# Mutating a nanobody against TusB

The target was the sulfur transfer complex subunit TusB from Pasteurellaceae.

Target sequence: MLYTFSQAVYDKNELNRYFQYMNEDDAVVLWQDGVLLAIKETDLLAESKAPIYVLDTDVQARGLVDLINDNWLISSDDLTELTNEVTPQFAL

Starting nanobody, numbered sequentially along the chain: QVQLQESGGGLVQAGGSLRLSCAASEHNFSLYTMGWFRQAPGKEREFVAAIIAGSGRTYYADSVKGRFTISRDNAKRTQYLQMSSLKPEDTAVYYCAAHRRNDGVRRESDFSYWGQGTQVTVSS

The two are predicted to dock like this:
């Protein structure tokens, strides 16, 4: 399942439950305001079973490039490929 | 499943250059971390190079830094290992590898998918 997070703020109990259900075959995308989770939820993301991807253009637009793990950054083309390969999508 | 197919191996003189290619045939997914490993006769398989999914950050074994360059073409779903200033000690079977995670890039156990290998032989 592809978990896409578009918001800067989520209910903490719901957020914790999503990351508990994930496994290594899933993937996480942070995009739009959801890129802020990469700096607000560092402990949760560090323990994620699923790989973390963050849209580079949304990071750049918010001036966050120096604050986010460079290994997690993807392009818009990479995001399109990810949405084709990891199904279904769960948009949050 | 991702299927990986190496090409471009062969015989080359020391000081020469060679480009290896690895195509992903069933998985048109540019979000894989891609790597190259090699195994010389009687030795363990060793890390050569990797390129991280997303950022495109590259990692190299010390023995190949400055001589080898890993790259990828997402549109062609192909990664490349450009090898230059080749030495006889670079003689090995070269394996393409991939996994979906963007962490863990140097160990065989980090990678889930493997090609069948291509022979590179460097003559003096």
């Amino acid at each position: 399942m592809l978990y896409t997070f578009s918001q800067a703020v989520y209910d903490k109990n719901e957020l914790n439950r999503y990351f508990q259900y994930m496994n290594e075959d899933d993937a996480v995308v942070l995009w739009q305001d959801g890129v802020l989770l990469a700096i607000k939820e560092t402990d949760l993301l560090a323990e994620s079973k699923a790989p973390i991807y963050v849209l580079d253009t949304d990071v750049q637009a918010r001036g966050l490039v120096d604050l986010i793990n460079d290994n997690w950054l993807i392009s818009s083309d990479d995001l399109t490929e990810l949405t084709n390969e990891v199904t279904p999508q769960f948009a949050l | 499943q991702v299927q990986l197919q190496e090409s471009g191996g062969g015989l080359v003189q020391a000081g020469g250059s060679l480009r290896l290619s690895c195509a992903a045939s069933e998985h048109n997914f540019s979000l894989y971390t891609m790597g190259w490993f090699r195994q010389a006769p009687g030795k363990e398989r060793e890390f050569v190079a990797a390129i991280i999914a997303g950022s495109g950050r590259t990692y190299y074994a010390d023995s190949v830094k400055g001589r080898f360059t890993i790259s990828r073409d997402n549109a062609k779903r192909t990664q490349y290992l450009q090898m230059s200033s080749l030495k006889p000690e670079d003689t090995a079977v070269y394996y393409c590898a991939a996994h979906r995670r963007n962490d863990g890039v140097r160990r065989e156990s980090d990678f889930s998918y493997w090609g069948q290998g291509t022979q590179v032989t460097v003559s003096s």

All structures and binding outcomes here came from computed predictions of the interface, not from measurement.

## CDR1 and the middle of CDR3

The first step was F29W/L31G in CDR1. The binder's Phe29 had no stable contact with TusB, while Leu31 rested against target Leu82. Predicted affinity was essentially unchanged, and the starting sequence remained the working design. Trp29 found no steady partner either, and Gly31 only grazed target Tyr53. The Leu82 contact seemed dispensable here, although one mutation could have masked the other.

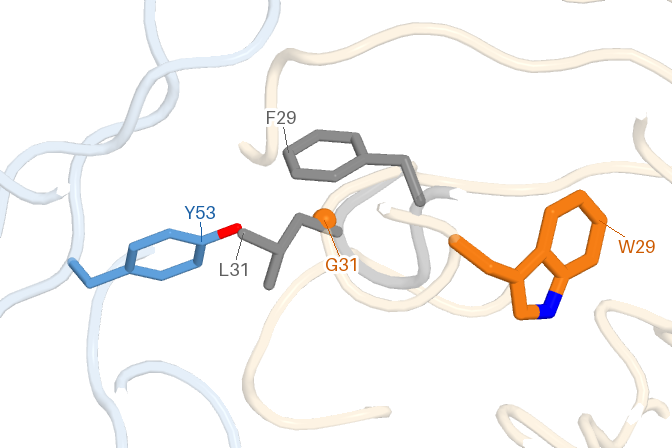
F29W/L31G near target Tyr53, with the old binder overlaid on the new pose, old side chains in gray, new ones in orange and target residues in blue. These views use one predicted model apiece and draw its polar contacts as dashes; the discussion ignores those that don't recur across predictions.

N102M replaced a CDR3 asparagine that hydrogen-bonded to the backbone of target Ile52 and Asn71 and also leaned on Asn71. Predicted affinity was lower, so Asn102 stayed. The variant could not be placed reliably on TusB, perhaps because methionine lacks the amide that pairs with exposed backbone.

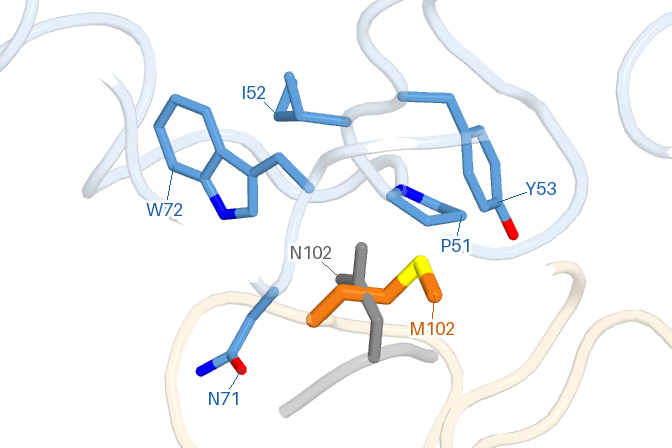
N102M beside target Pro51, Ile52, Tyr53, Asn71 and Trp72.

L31K put a long, charged side chain where leucine met target Leu82. It was dropped for lower predicted affinity. No dependable pose emerged, and since glycine had been tolerated in the first step, the lost leucine contact did not readily explain the result.

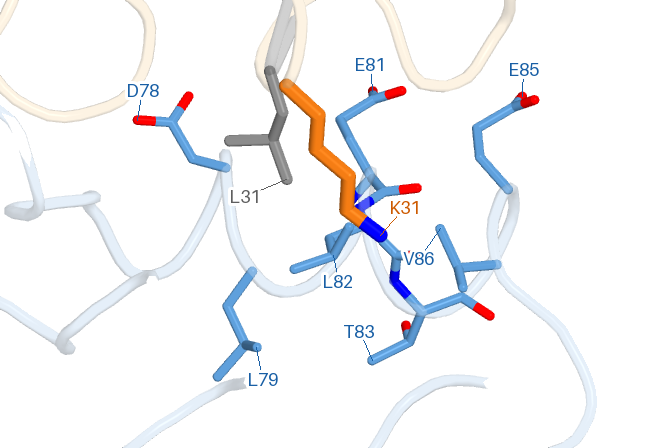
L31K overlaid on the earlier pose, near target Asp78, Glu81, Leu82 and Glu85.

## CDR2 and the flanking loops

In CDR2, S55N changed a serine that only brushed target Asn71 and Leu73. Predicted affinity was much higher, and this became the working design. Asn55 hydrogen-bonded to the backbone of target Asp70 and Leu73. Its amide extends farther than a serine hydroxyl and can both donate and accept hydrogen bonds, which probably let it engage backbone that serine could not.

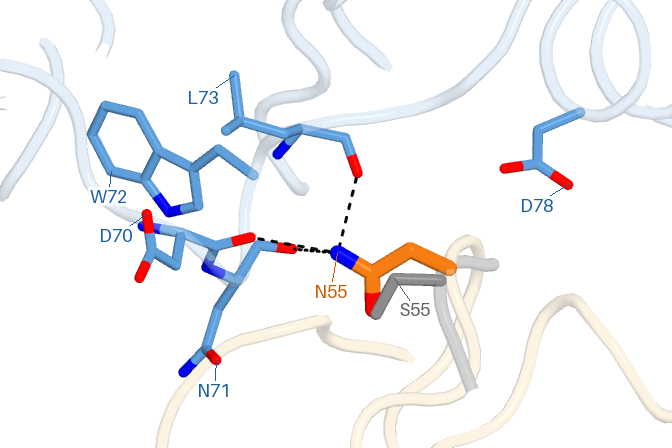
S55N among target Asp70, Asn71 and Leu73, with the old binder overlaid on the new pose.

R101Y removed a CDR3 arginine that hydrogen-bonded to the backbone of target Ser48 and Lys49. The variant had far lower predicted affinity and was discarded. Its binding mode was uncertain. Arginine offers several donors to backbone carbonyls from a flexible stalk, something a rigid tyrosine presumably could not imitate.

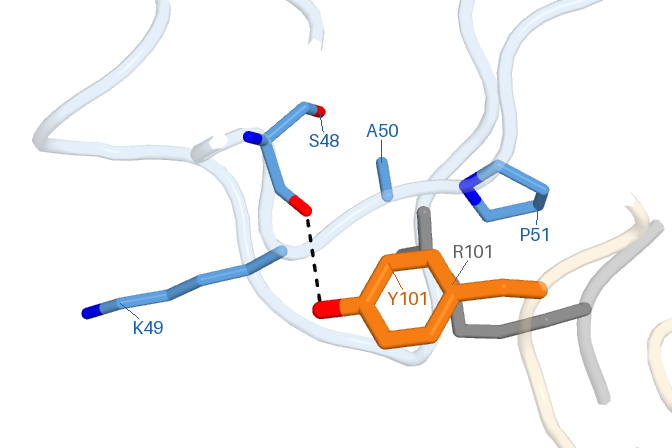
R101Y beside target Ser48, Lys49, Ala50 and Pro51.

N28T altered a CDR1 residue lying against target Glu85. Predicted affinity hardly moved, so Asn28 was retained. Threonine made the same contact, suggesting that either small polar side chain would do.

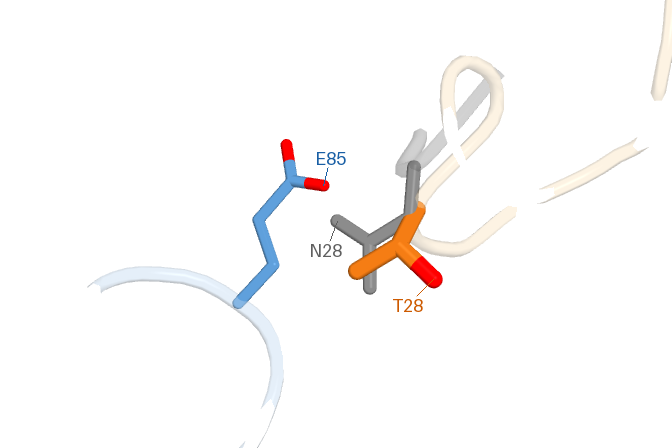
N28T next to target Glu85.

Next came R100L. The binder's Arg100 hydrogen-bonded to the backbone of target Glu24, Asp25 and Asp26 and lay against Asp25. With leucine, predicted affinity was much lower, and the arginine stayed. No convincing complex was modelled. Leucine has neither side-chain donors nor positive charge, both of which probably mattered at this acidic loop.

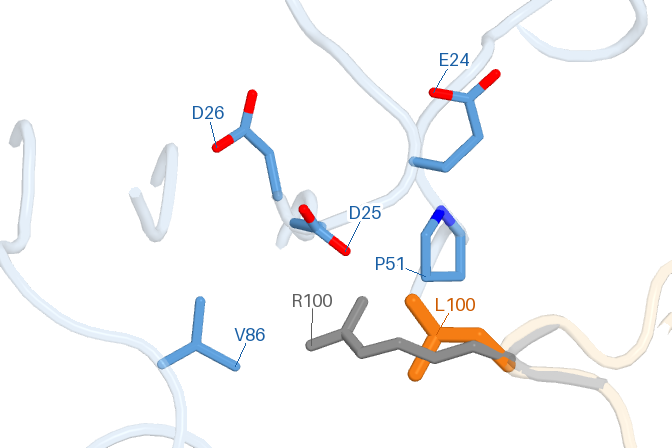
R100L overlaid on the earlier pose, near target Glu24, Asp25, Asp26 and Pro51.

R57K/N102F changed CDR2 and CDR3 together. Arg57 packed against target Asp70 and formed a salt bridge with it, while Asn102 bonded to the backbone of target Ile52 and Asn71 and touched Tyr53. Predicted affinity came out far lower, and neither mutation was kept. The pose was unresolved. Losing the Asn102 amide was a plausible cause, given N102M, but the lysine's share could not be separated.

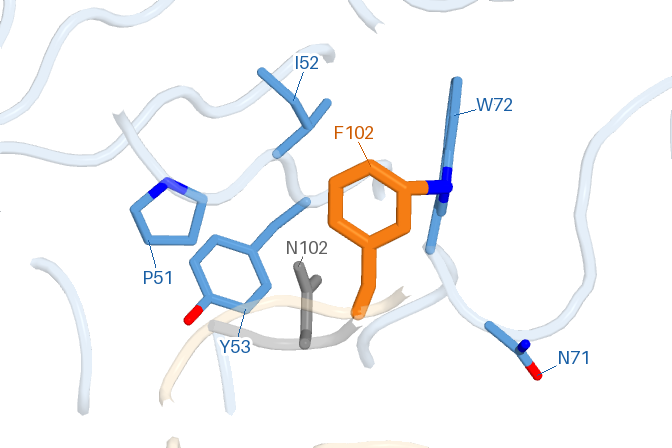
The N102F half of the pair, beside target Pro51, Ile52, Tyr53, Asn71 and Trp72.

G54L added a side chain in CDR2, where glycine had only skimmed target Tyr53, Ile74 and Asp78. Predicted affinity was higher, so Leu54 joined the working design. It packed against all of those residues as well as target Glu81 and Leu82. The branched side chain likely filled space over a partly hydrophobic patch that glycine had left uncovered.

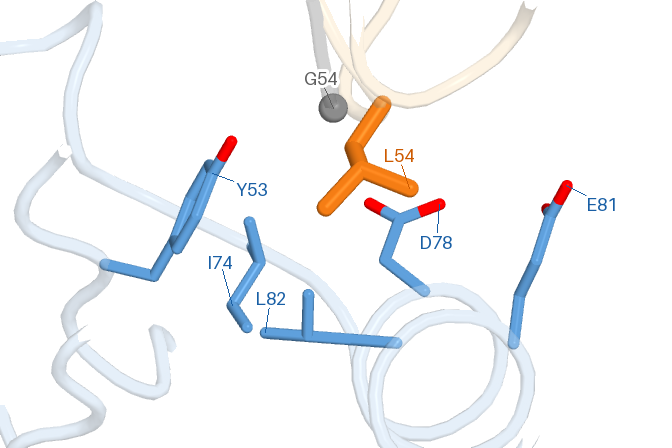
G54L among target Tyr53, Ile74, Asp78, Glu81 and Leu82.

## Around target Asp70 and Asn71

T33N/G104R changed a CDR1 and a CDR3 residue, neither in steady contact with TusB. The pair gave higher predicted affinity, and both were carried forward. Asn33 still had no stable partner, and Arg104 only grazed target Asn71. Elsewhere, Arg100 gained packing against target Pro51, and Arg101 gained a bond to the backbone of target Ala46 and packing against Lys49. Asn102 lost its bond to the target Asn71 backbone. CDR3 may have settled differently, but neither mutation could be credited alone.

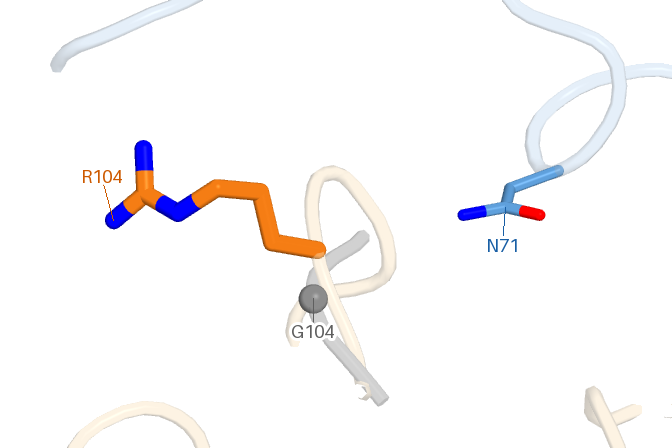
G104R, from the T33N/G104R pair, near target Asn71.

R57Y replaced an arginine that now lay against target Asp70 and bonded to its backbone. Predicted affinity was about level, and Arg57 remained. Tyrosine kept the packing without the hydrogen bond. Meanwhile, Asn102 gained contact with target Trp72, and the Asp103 backbone bonded to target Asn71. Those gains may have offset the loss, and a charge at binder position 57 appeared optional.

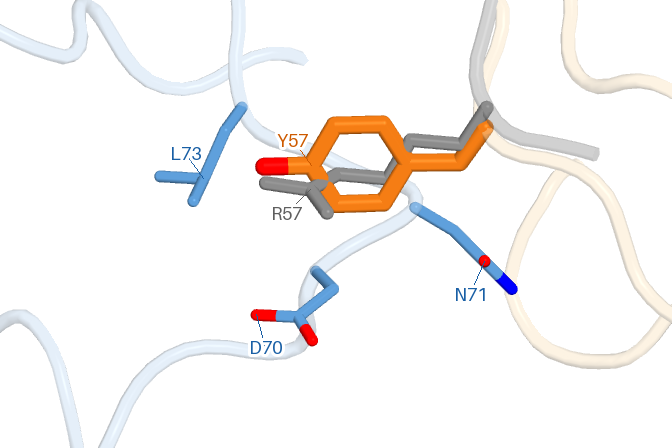
R57Y beside target Asp70, Asn71 and Leu73.

## The helical face from target Asp78 to Glu85

L31A shortened the CDR1 leucine, which by now rested on target Glu85. Predicted affinity was far lower, so the leucine was kept. The variant had no trustworthy pose. Lost packing alone could not explain why alanine suffered when glycine had not, though glycine had been tried alongside F29W and in an earlier background.

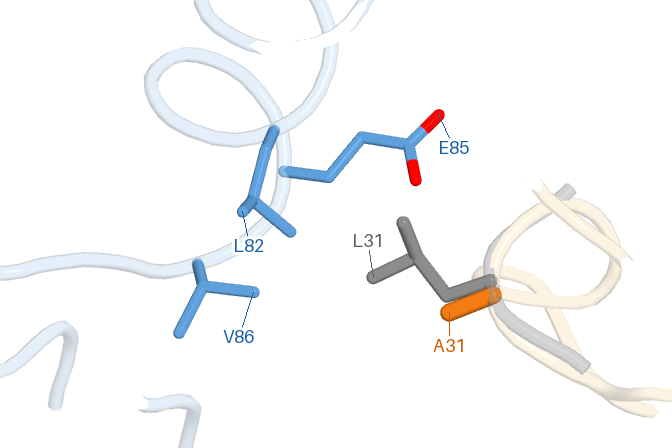
L31A near target Leu82, Glu85 and Val86.

L54F/Y113F changed the leucine covering target Tyr53, Ile74, Asp78, Glu81 and Leu82, along with a CDR3 tyrosine hydrogen-bonded to target Glu24. The pair was rejected, with lower predicted affinity. Phe54 kept Tyr53, Glu81 and Leu82 but lost Ile74 and Asp78, and Phe113, lacking the hydroxyl, had no steady contact. Leu31 gained target Val86, while Arg100 lost its packing on target Asp25. A poorer fit of the flat ring, the missing hydrogen bond, or both could have been responsible.

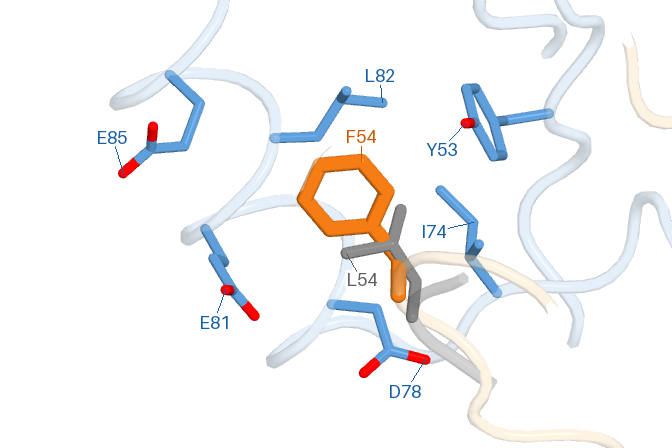
L54F, from the L54F/Y113F pair, among target Tyr53, Ile74, Asp78, Glu81, Leu82 and Glu85.

## CDR3 and CDR2 along the target's Asn69 to Leu73 stretch

V105R replaced a CDR3 valine that made only glancing contact with target Asn71. Predicted affinity was much lower, and Val105 stayed. Arg105 found no steady partner. Arg100 gained packing against target Glu24, but the Asp103 backbone lost its bond to target Asn69, so the valine may have helped shape the loop.

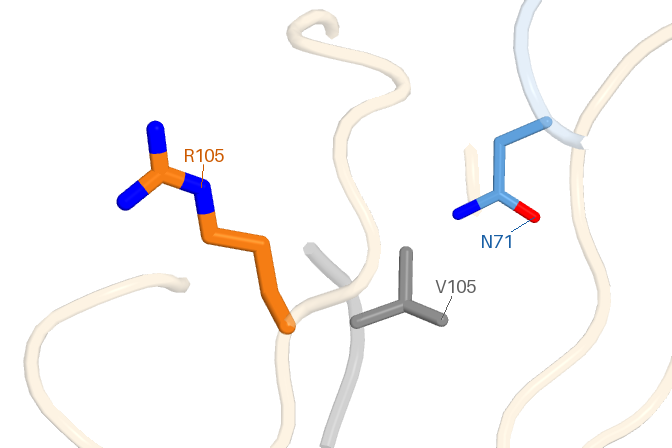
V105R near target Asn71.

D103K reversed the charge of the residue whose backbone bonded to target Asn69. This step gave far lower predicted affinity and was not adopted. No reliable pose was found. Lysine has the same backbone groups, so the side chain probably mattered indirectly, perhaps by positioning this arginine-rich loop.

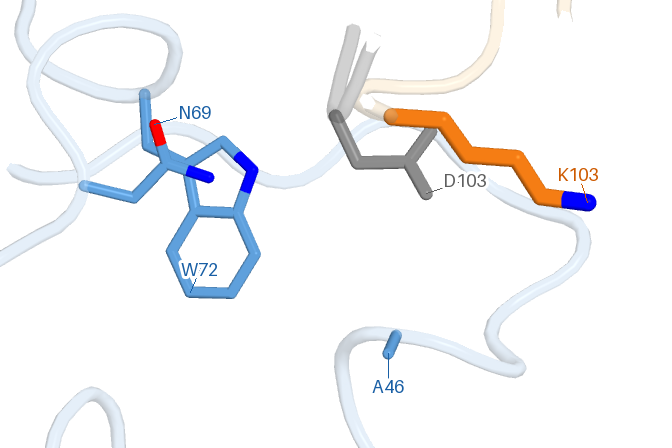
D103K near target Ala46, Asn69 and Trp72.

D103N neutralized the same aspartate, with its backbone bond to target Asn69, while keeping nearly the same shape. Again predicted affinity was much lower, and Asp103 was retained. The Asn103 backbone bonded to target Asn71 instead, the residue packed against Trp72, and Arg100 lost contact with target Pro51. Both substitutions removed the carboxylate, suggesting that its negative charge helped organize CDR3.

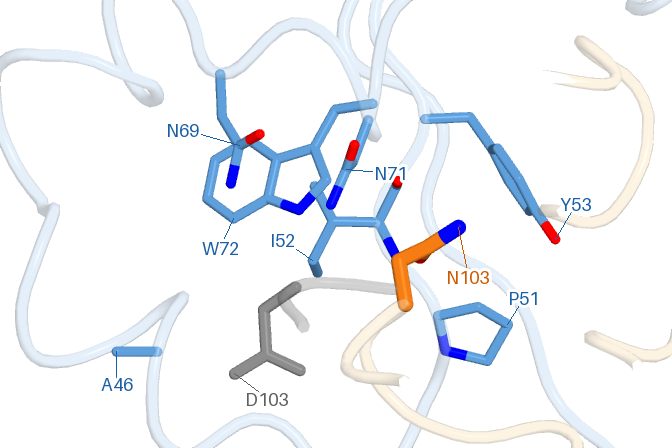
D103N with target Ala46, Pro51, Asn69, Asn71 and Trp72.

S30A/N55W removed a CDR1 hydroxyl bonded to target Glu81 and the CDR2 amide bonded to the backbone of target Asp70, Asn71 and Leu73. Predicted affinity ended up far lower, leaving the working design as it was. Ala30 only brushed Glu81, while Trp55 packed against and hydrogen-bonded to target Asp78. Asn102 and the Asp103 backbone gained bonds to target Asn71. These apparently did not make up for the losses. Given the S55N result, losing Asn55 likely contributed, though this step did not isolate it.

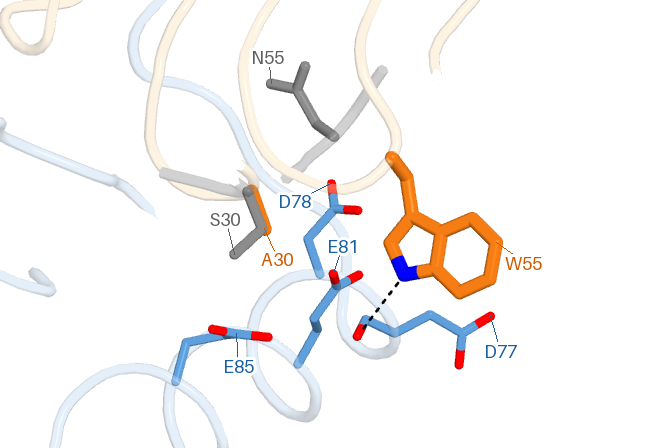
S30A/N55W near target Asp77, Asp78, Glu81 and Glu85, with the old binder overlaid on the new pose.

## The resulting interface

The best design carried T33N/G54L/S55N/G104R. Its interface was confidently modelled, and its predicted affinity was much higher than that of the starting nanobody.

Final sequence: QVQLQESGGGLVQAGGSLRLSCAASEHNFSLYNMGWFRQAPGKEREFVAAIIALNGRTYYADSVKGRFTISRDNAKRTQYLQMSSLKPEDTAVYYCAAHRRNDRVRRESDFSYWGQGTQVTVSS

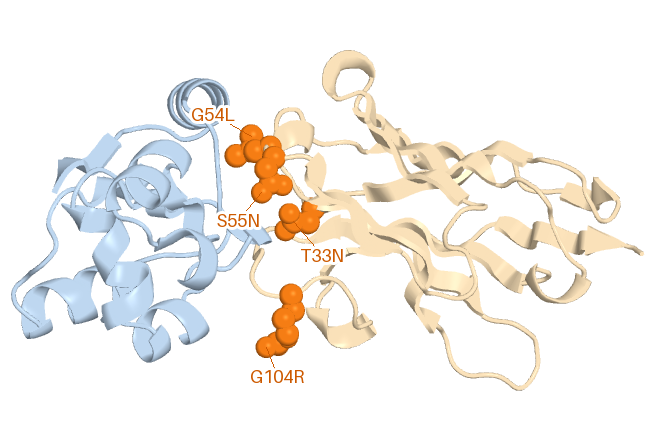
The final complex, with TusB in pale blue, the nanobody in pale orange and the side chains that differ from the start as orange spheres.

The predictions favored polar side chains that reach TusB's exposed backbone. On the binder, that meant Asn55 for target Asp70, Asn71 and Leu73, Asn102 for Ile52, Arg100 for the acidic Glu24 to Asp26 loop, and Arg101 for Ala46 and Ser48. They also favored leucine at binder position 54, covering the patch around target Tyr53, Ile74 and Leu82.

In support, the predictions preferred Asp103, Val105 and Leu31, and the Asn33/Arg104 pair as a unit. Ser30 and Tyr113 bonded to target glutamates but were never changed alone, while binder positions 28 and 57 each tolerated a replacement. The changes to avoid were hydrophobic or aromatic residues in place of the backbone-binding side chains at 55 and 100 to 102, loss of the negative charge at 103, and positive charge at 31 or 105, even though TusB is acidic.